Designing a minibinder for a putative pre-16S rRNA nuclease

The target is a putative pre-16S rRNA nuclease from Gammaproteobacteria, or possibly one domain of it. The site spans strands, helices and loops, mixing hydrophobic side chains such as Trp59 and Leu117 with polar and charged ones such as Ser35 and Arg121.

Target sequence: MNMTIGAGWRTLLGFDYGTRRVGVAAGQTVTSSASPLTVLNNPASVDFWQQLDKLVAEWRPDGFIVGMPLHADGSVGRIAQAAAAFAGELTARYGLQVISVDERLTSWEADQLARDLPAARRDAVAASLILMTYLEGRSA

The binder has 63 residues and meets the site with two helices.

Starting binder sequence: DLKEEFKELQKEYFRKMKELPKENKGASEEELEKKFDKLDKEYMKKLIKLFKEIEEEEERQNQ

Here is the predicted structure of the unmutated complex.
Amino acid sequence: MNMTIGAGWRTLLGFDYGTRRVGVAAGQTVTSSASPLTVLNNPASVDFWQQLDKLVAEWRPDGFIVGMPLHADGSVGRIAQAAAAFAGELTARYGLQVISVDERLTSWEADQLARDLPAARRDAVAASLILMTYLEGRSA
Amino acid sequence: DLKEEFKELQKEYFRKMKELPKENKGASEEELEKKFDKLDKEYMKKLIKLFKEIEEEEERQNQ
């Protein structure tokens, strides 16, 4: 790829990957804003990918952001390896570039706000925090 | 200001999400989940429209 990754992106989908659930959020680079969308279950299942196909078709994202759940010392554990594999599956299926974001960098204040929400919706808020980390780093 | 519109839409979404369980005491877990799904879909429609408006406004400013 000869292009700078993310140059010219407008609409993004962001992901908080987990083995049982994946939080999904949408981001907008013009306003540097992100919002939770939904939580999809069982990323190993065909149904998960079918639902994600519908979101991708509806949102027409320019690229993807995937949170990387590193250990506190920065080392890569099993969940971070699975998140990287998920990122590869996104590129393979949709032909779009993926940028990974270190989840240790998410805002504490936004995380506190998510605690008041139903547990079933917290993963989507986490995905929006991951997107905000990317958006904030983009403008830095 | 479209960024302010985004923030106001998001505030309203979070407010509705926090109030939904309180407005539906006695609902089963499945019934409540369906109501969250409906809220999410309604929000998603508004958000997609707003994203399109933001992109259109940027294009006008760049012409």

All structures and binding effects here are predictions from modelling, not measurements. Every mutation is in the binder, and each variant is built on and compared with the best design so far.

Problem: A variant changes phenylalanine 51 to asparagine and glutamate 55 to threonine. In helix 2, Phe51 lies against target Thr11, Ala26, Gly27, Gln28 and Trp59, while Glu55 touches target Arg10 and hydrogen bonds to Thr11. Does the pair tighten or loosen the modelled complex?

Solution: It loosens it greatly, and the starting design stays. The model cannot place the binder reliably, so the new contacts are unknown. Neither mutation can be blamed individually from this variant.

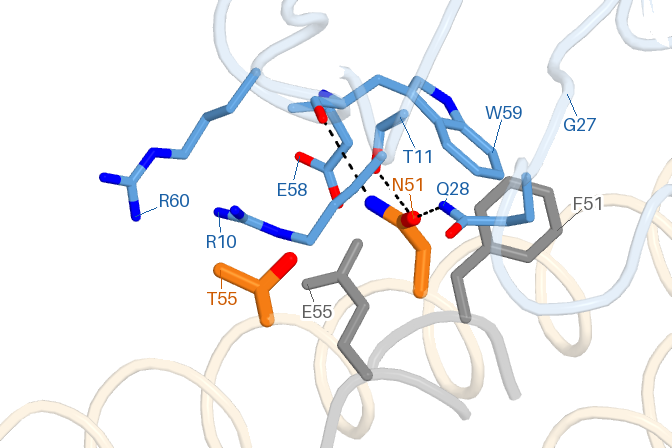
Phenylalanine 51 to asparagine and glutamate 55 to threonine near target Arg10, Thr11 and Trp59, with old side chains gray, new ones orange and target residues blue. Dashes in these pictures mark polar contacts in a single prediction; a bond that most other predictions lack is treated as absent in the text.

Problem: Leu47, in helix 2, rests against target Trp59. Which is predicted to bind more tightly, the leucine 47 to isoleucine variant or the starting design?

Solution: The starting design, by a wide margin. The variant has no dependable bound arrangement. Isoleucine is equally hydrophobic but branches nearer the backbone, so shape may matter here.

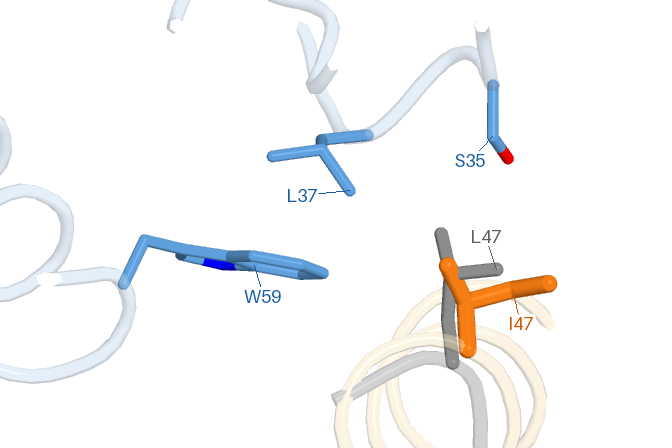
Leucine 47 to isoleucine, with target Ser35, Leu37 and Trp59.

Problem: Does phenylalanine 51 to asparagine alone, replacing the ring between target Thr11, Gln28 and Trp59, compromise predicted binding?

Solution: Yes, severely, and it is set aside. The binder's placement is again uncertain. In this sequence, the small amide apparently fails to make up for the ring's broad contact.

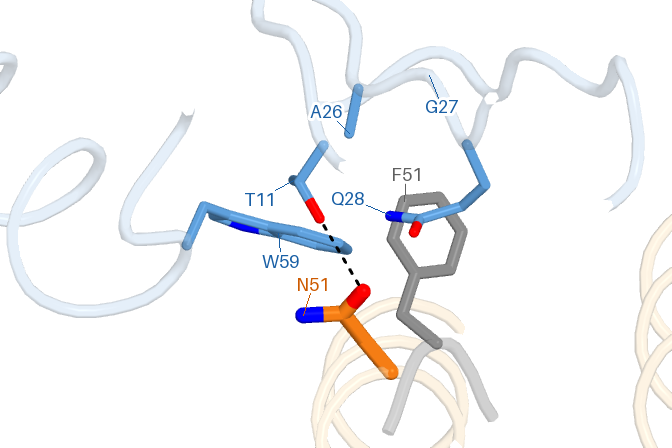
Phenylalanine 51 to asparagine, with target Thr11, Ala26, Gln28 and Trp59.

Problem: Binder Glu58, late in helix 2, touches target Val30 and forms a salt bridge with Arg10. Is glutamate 58 to alanine worth synthesizing for tighter binding?

Solution: Probably not; predicted binding looks unchanged, so glutamate stays. Alanine keeps only the Val30 contact, suggesting that this salt bridge contributes little.

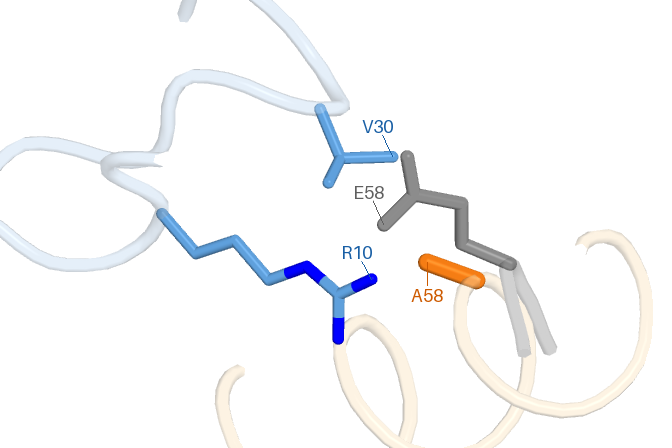
Glutamate 58 to alanine, with target Arg10 and Val30.

Problem: Glu33, in helix 2, forms a salt bridge with target Arg121. How does glutamate 33 to asparagine affect modelled recognition of the target?

Solution: Recognition looks essentially the same, and the mutation is not kept. Asn33 only brushes target Ala120 and Arg121. Binder Asp37 and Asp40 also pair with that arginine in the starting design, perhaps making one acid dispensable.

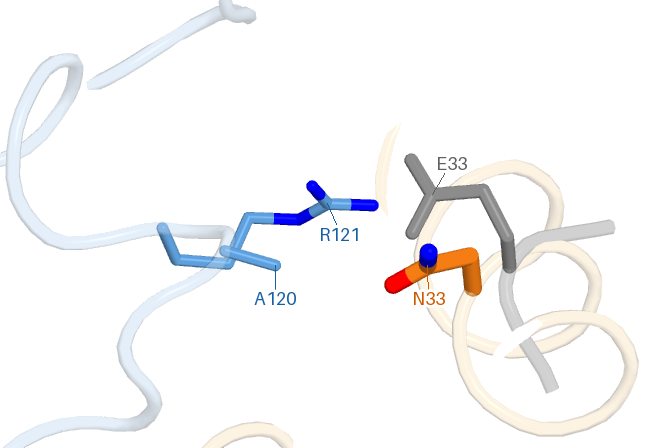
Glutamate 33 to asparagine, with target Ala120 and Arg121.

Problem: Pro21, in helix 1, grazes target Pro118. Does proline 21 to glycine tighten or loosen the modelled complex?

Solution: It tightens it, giving a new best design so far. Gly21 is just as marginal a contact. Binder Glu33 now hydrogen bonds to target Asn41, and both it and Asp37 lose their salt bridges to Arg121. These contacts do not explain the gain, though removing a rigid proline may let the backbone settle.

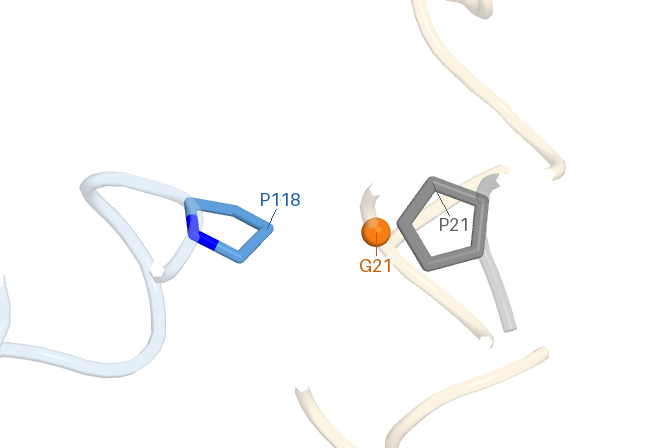
Proline 21 to glycine, with target Pro118.

Problem: A variant combines lysine 18 to leucine with phenylalanine 36 to leucine. Lys18, in helix 1, touches target Leu117, and Phe36, in helix 2, meets target Pro118 and Arg121. Which is expected to bind more tightly, this variant or the best design so far?

Solution: The variant, and both leucines carry forward. Leu18 reaches target Asp116 as well as Leu117, while Leu36 keeps the ring's partners. Binder Met17 gains contact with Pro118, and Glu33 returns from Asn41 to Arg121. Leucines plausibly suit this partly hydrophobic loop, but their separate contributions are unknown.

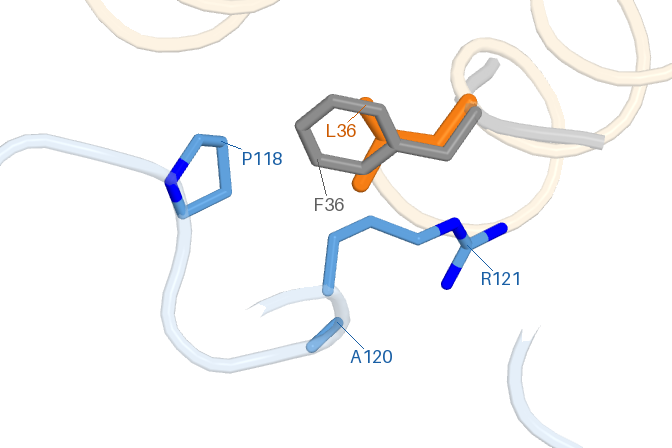
Phenylalanine 36 to leucine, with target Pro118, Ala120 and Arg121.

Problem: Asp40, in helix 2, forms a salt bridge with target Arg121, and Phe51 still spans the patch from target Thr11 to Trp59. Do aspartate 40 to valine and phenylalanine 51 to valine together compromise predicted binding?

Solution: Yes, badly, and both are dropped. Val40 only skims target Leu37 and Arg121, Val51 retains just Gln28, and the binder moves. The lost charge, the lost ring or both could be responsible.

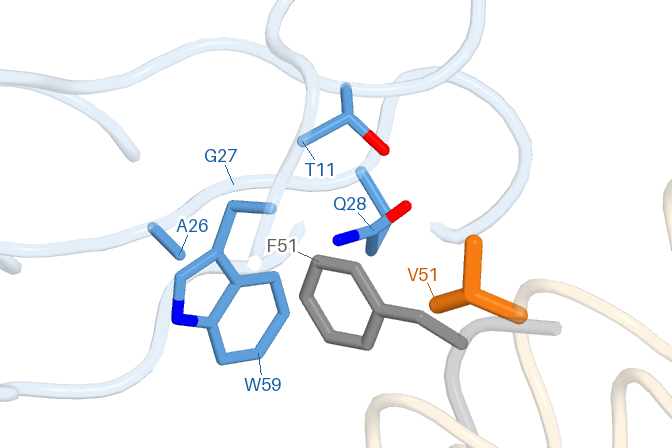
Phenylalanine 51 to valine, with target Thr11, Ala26, Gln28 and Trp59.

Problem: Gln10, in helix 1, hydrogen bonds to the backbone of target Ala34. Is glutamine 10 to glutamate worth synthesizing for tighter binding?

Solution: No, it is predicted to bind far worse, so glutamine stays. Glu10 hydrogen bonds to target Ser33 and touches Ser35 as the binder repositions. Glutamate cannot donate a hydrogen bond as glutamine does, and its charge is probably costly against this strand.

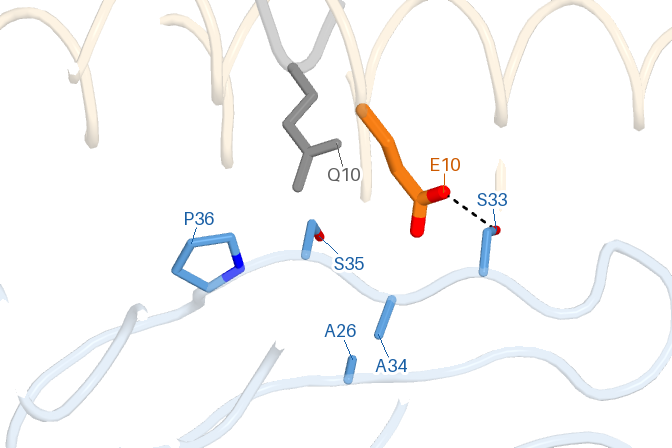
Glutamine 10 to glutamate, with target Ser33, Ala34 and Ser35.

Problem: Leu36 sits against target Pro118 and Arg121. What does leucine 36 to isoleucine do to modelled recognition?

Solution: Recognition suffers, and leucine remains. Ile36 touches the same residues, but the salt bridge from binder Glu33 to target Arg121 disappears. The different branching may disturb the fit around that arginine.

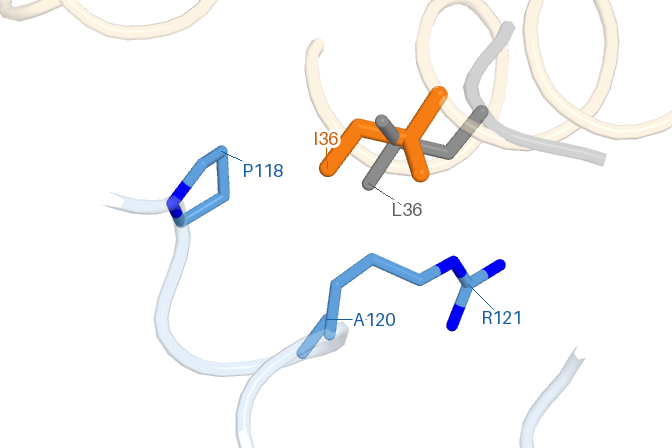
Leucine 36 to isoleucine, with target Pro118, Ala120 and Arg121.

Problem: Phe51 contacts target Thr11, Ala26, Gly27, Gln28 and Trp59. Does phenylalanine 51 to methionine tighten or loosen the modelled complex?

Solution: It loosens it and is not adopted. Met51 keeps only Trp59, and the binder slides, with its Gln10 now hydrogen bonding to target Ser33 and the Ala26 backbone. A flexible hydrophobic chain seemingly neither covers the ring's patch nor adds interactions of its own.

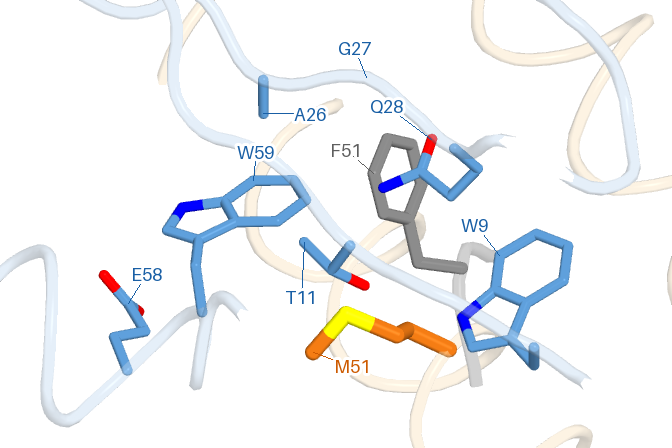
Phenylalanine 51 to methionine, with target Thr11, Gln28 and Trp59.

Problem: In helix 2, Tyr43 hydrogen bonds to target Ser35, and Ile48 leans on target Glu58 and Trp59. Which is predicted to bind more tightly, the best design so far or a variant with tyrosine 43 to threonine and isoleucine 48 to phenylalanine?

Solution: The best design so far. Thr43 makes no lasting contact, Phe48 keeps only target Glu58, and binder Lys3 and Phe6 move onto target Trp9. Losing the Ser35 bond or the Trp59 contact could each account for the decline.

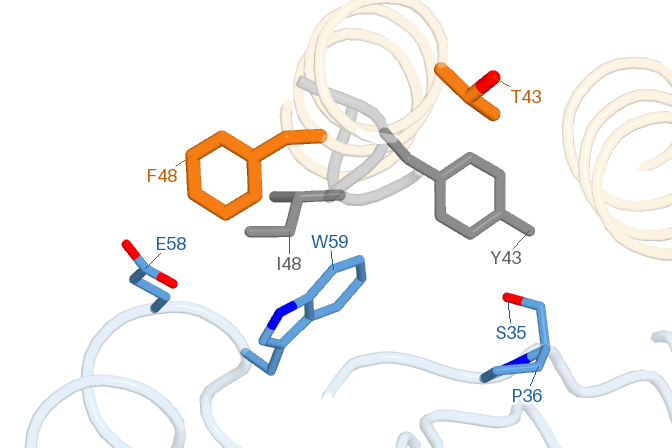
Tyrosine 43 to threonine and isoleucine 48 to phenylalanine, with target Ser35, Glu58 and Trp59.

Problem: Does leucine 36 to tyrosine, at the contact with target Pro118 and Arg121, compromise predicted binding?

Solution: Yes, so leucine stays. Tyr36 keeps both partners, but binder Phe14, Met17 and Glu33 lose target Leu117, Pro118 and Arg121, respectively. Binder Met44 gains target Thr38, yet the bulky ring may crowd its neighbors away from the loop.

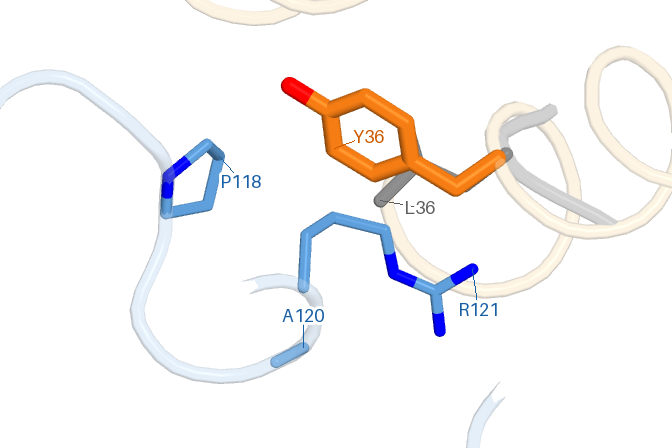
Leucine 36 to tyrosine, with target Pro118, Ala120 and Arg121.

Problem: Leu47 still lies on target Trp59. Is leucine 47 to lysine worth synthesizing for tighter binding?

Solution: No, it is expected to bind much worse and is discarded. Lys47 leaves the tryptophan to hydrogen bond with target Ser35 and the Pro36 backbone, and the binder is displaced. Together with the isoleucine result, this suggests a need for both leucine's shape and its hydrophobicity.

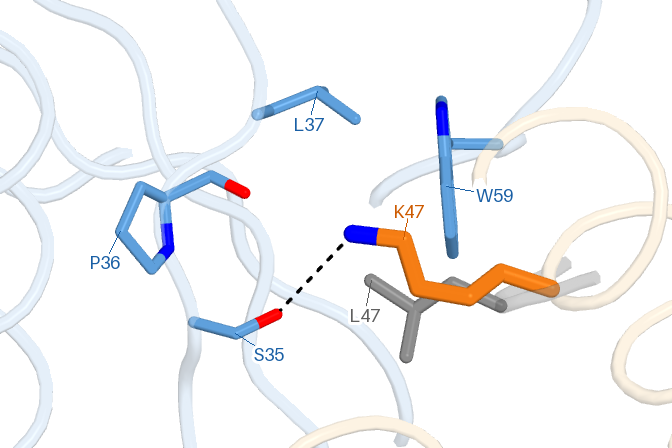
Leucine 47 to lysine, with target Ser35, Pro36 and Trp59.

Problem: In the best design so far, which carries Leu18, Gly21 and Leu36, Phe51 covers target Thr11, Ala26, Gly27, Gln28 and Trp59. How does phenylalanine 51 to asparagine affect modelled recognition here?

Solution: Recognition improves, and the mutation is kept. Asn51 hydrogen bonds to target Trp9, Thr11 and the backbone of Trp59, and still touches Trp59. The binder reseats, bringing its Lys3 and Phe6 onto Trp9. Valine and methionine side chains cannot form such a network. Since asparagine was far worse in the starting sequence, the earlier mutations presumably make this arrangement accessible, though the contacts do not show how.

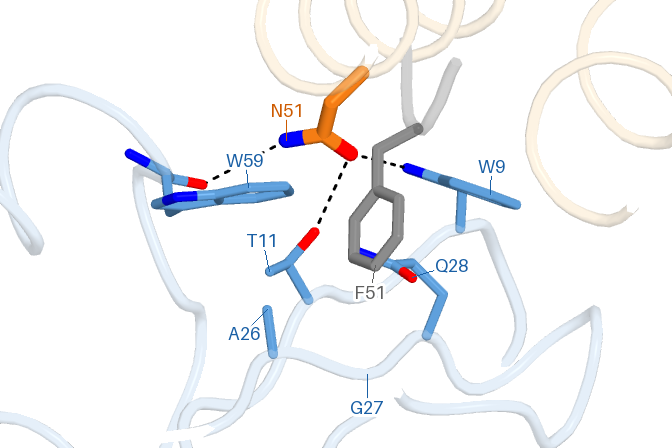
Phenylalanine 51 to asparagine, with target Trp9, Thr11 and Trp59.

Problem: Glu55 now forms a salt bridge with target Arg60. Does glutamate 55 to threonine tighten or loosen the modelled complex?

Solution: Neither; it looks about the same, so glutamate stays. Thr55 touches target Arg10 and hydrogen bonds to Gln28, while binder Lys3 and Phe6 move from Trp9 toward Thr31. The new contacts may offset those lost.

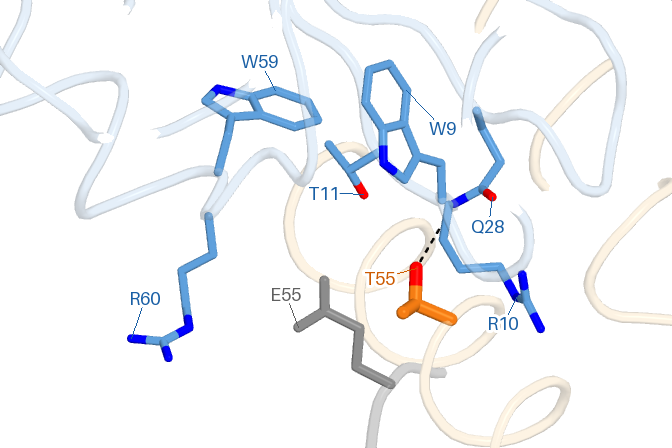
Glutamate 55 to threonine, with target Arg10, Gln28 and Arg60.

The best design overall carries lysine 18 to leucine, proline 21 to glycine, phenylalanine 36 to leucine and phenylalanine 51 to asparagine. It is predicted to bind far better than the start, with a confidently modelled interface.

Final binder sequence: DLKEEFKELQKEYFRKMLELGKENKGASEEELEKKLDKLDKEYMKKLIKLNKEIEEEEERQNQ

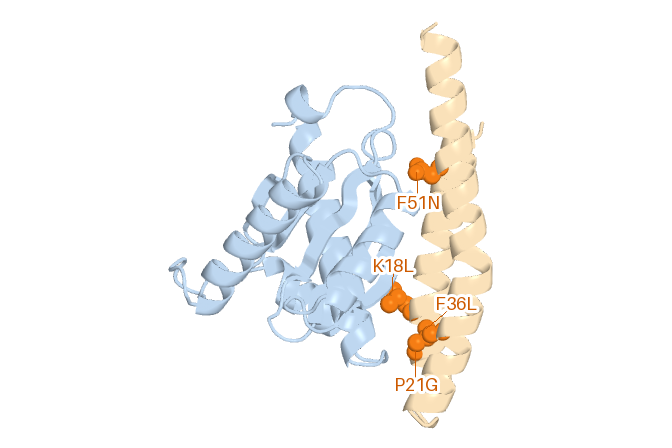
The final complex, with the target pale blue, the binder pale orange and side chains that differ from the start as orange spheres.

The predictions favor a neutral amide at binder position 10 against the target strand around Ala34, and leucine at 47 on target Trp59. Near the target's Leu117 and Pro118, they favor glycine over proline at 21, and leucines at 18 and 36, which were introduced together. With those in place, position 51 does best with asparagine bonding to target Trp9, Thr11 and Trp59; without them, phenylalanine is much preferred.

Binder Glu33, Asp37 and Asp40 surround target Arg121, although the individual salt bridges from positions 33, 55 and 58 appear dispensable. The predictions argue against glutamate at 10, isoleucine or tyrosine at 36, isoleucine or lysine at 47, and methionine at 51. They also disfavor valines at 40 and 51 together, and threonine at 43 combined with phenylalanine at 48.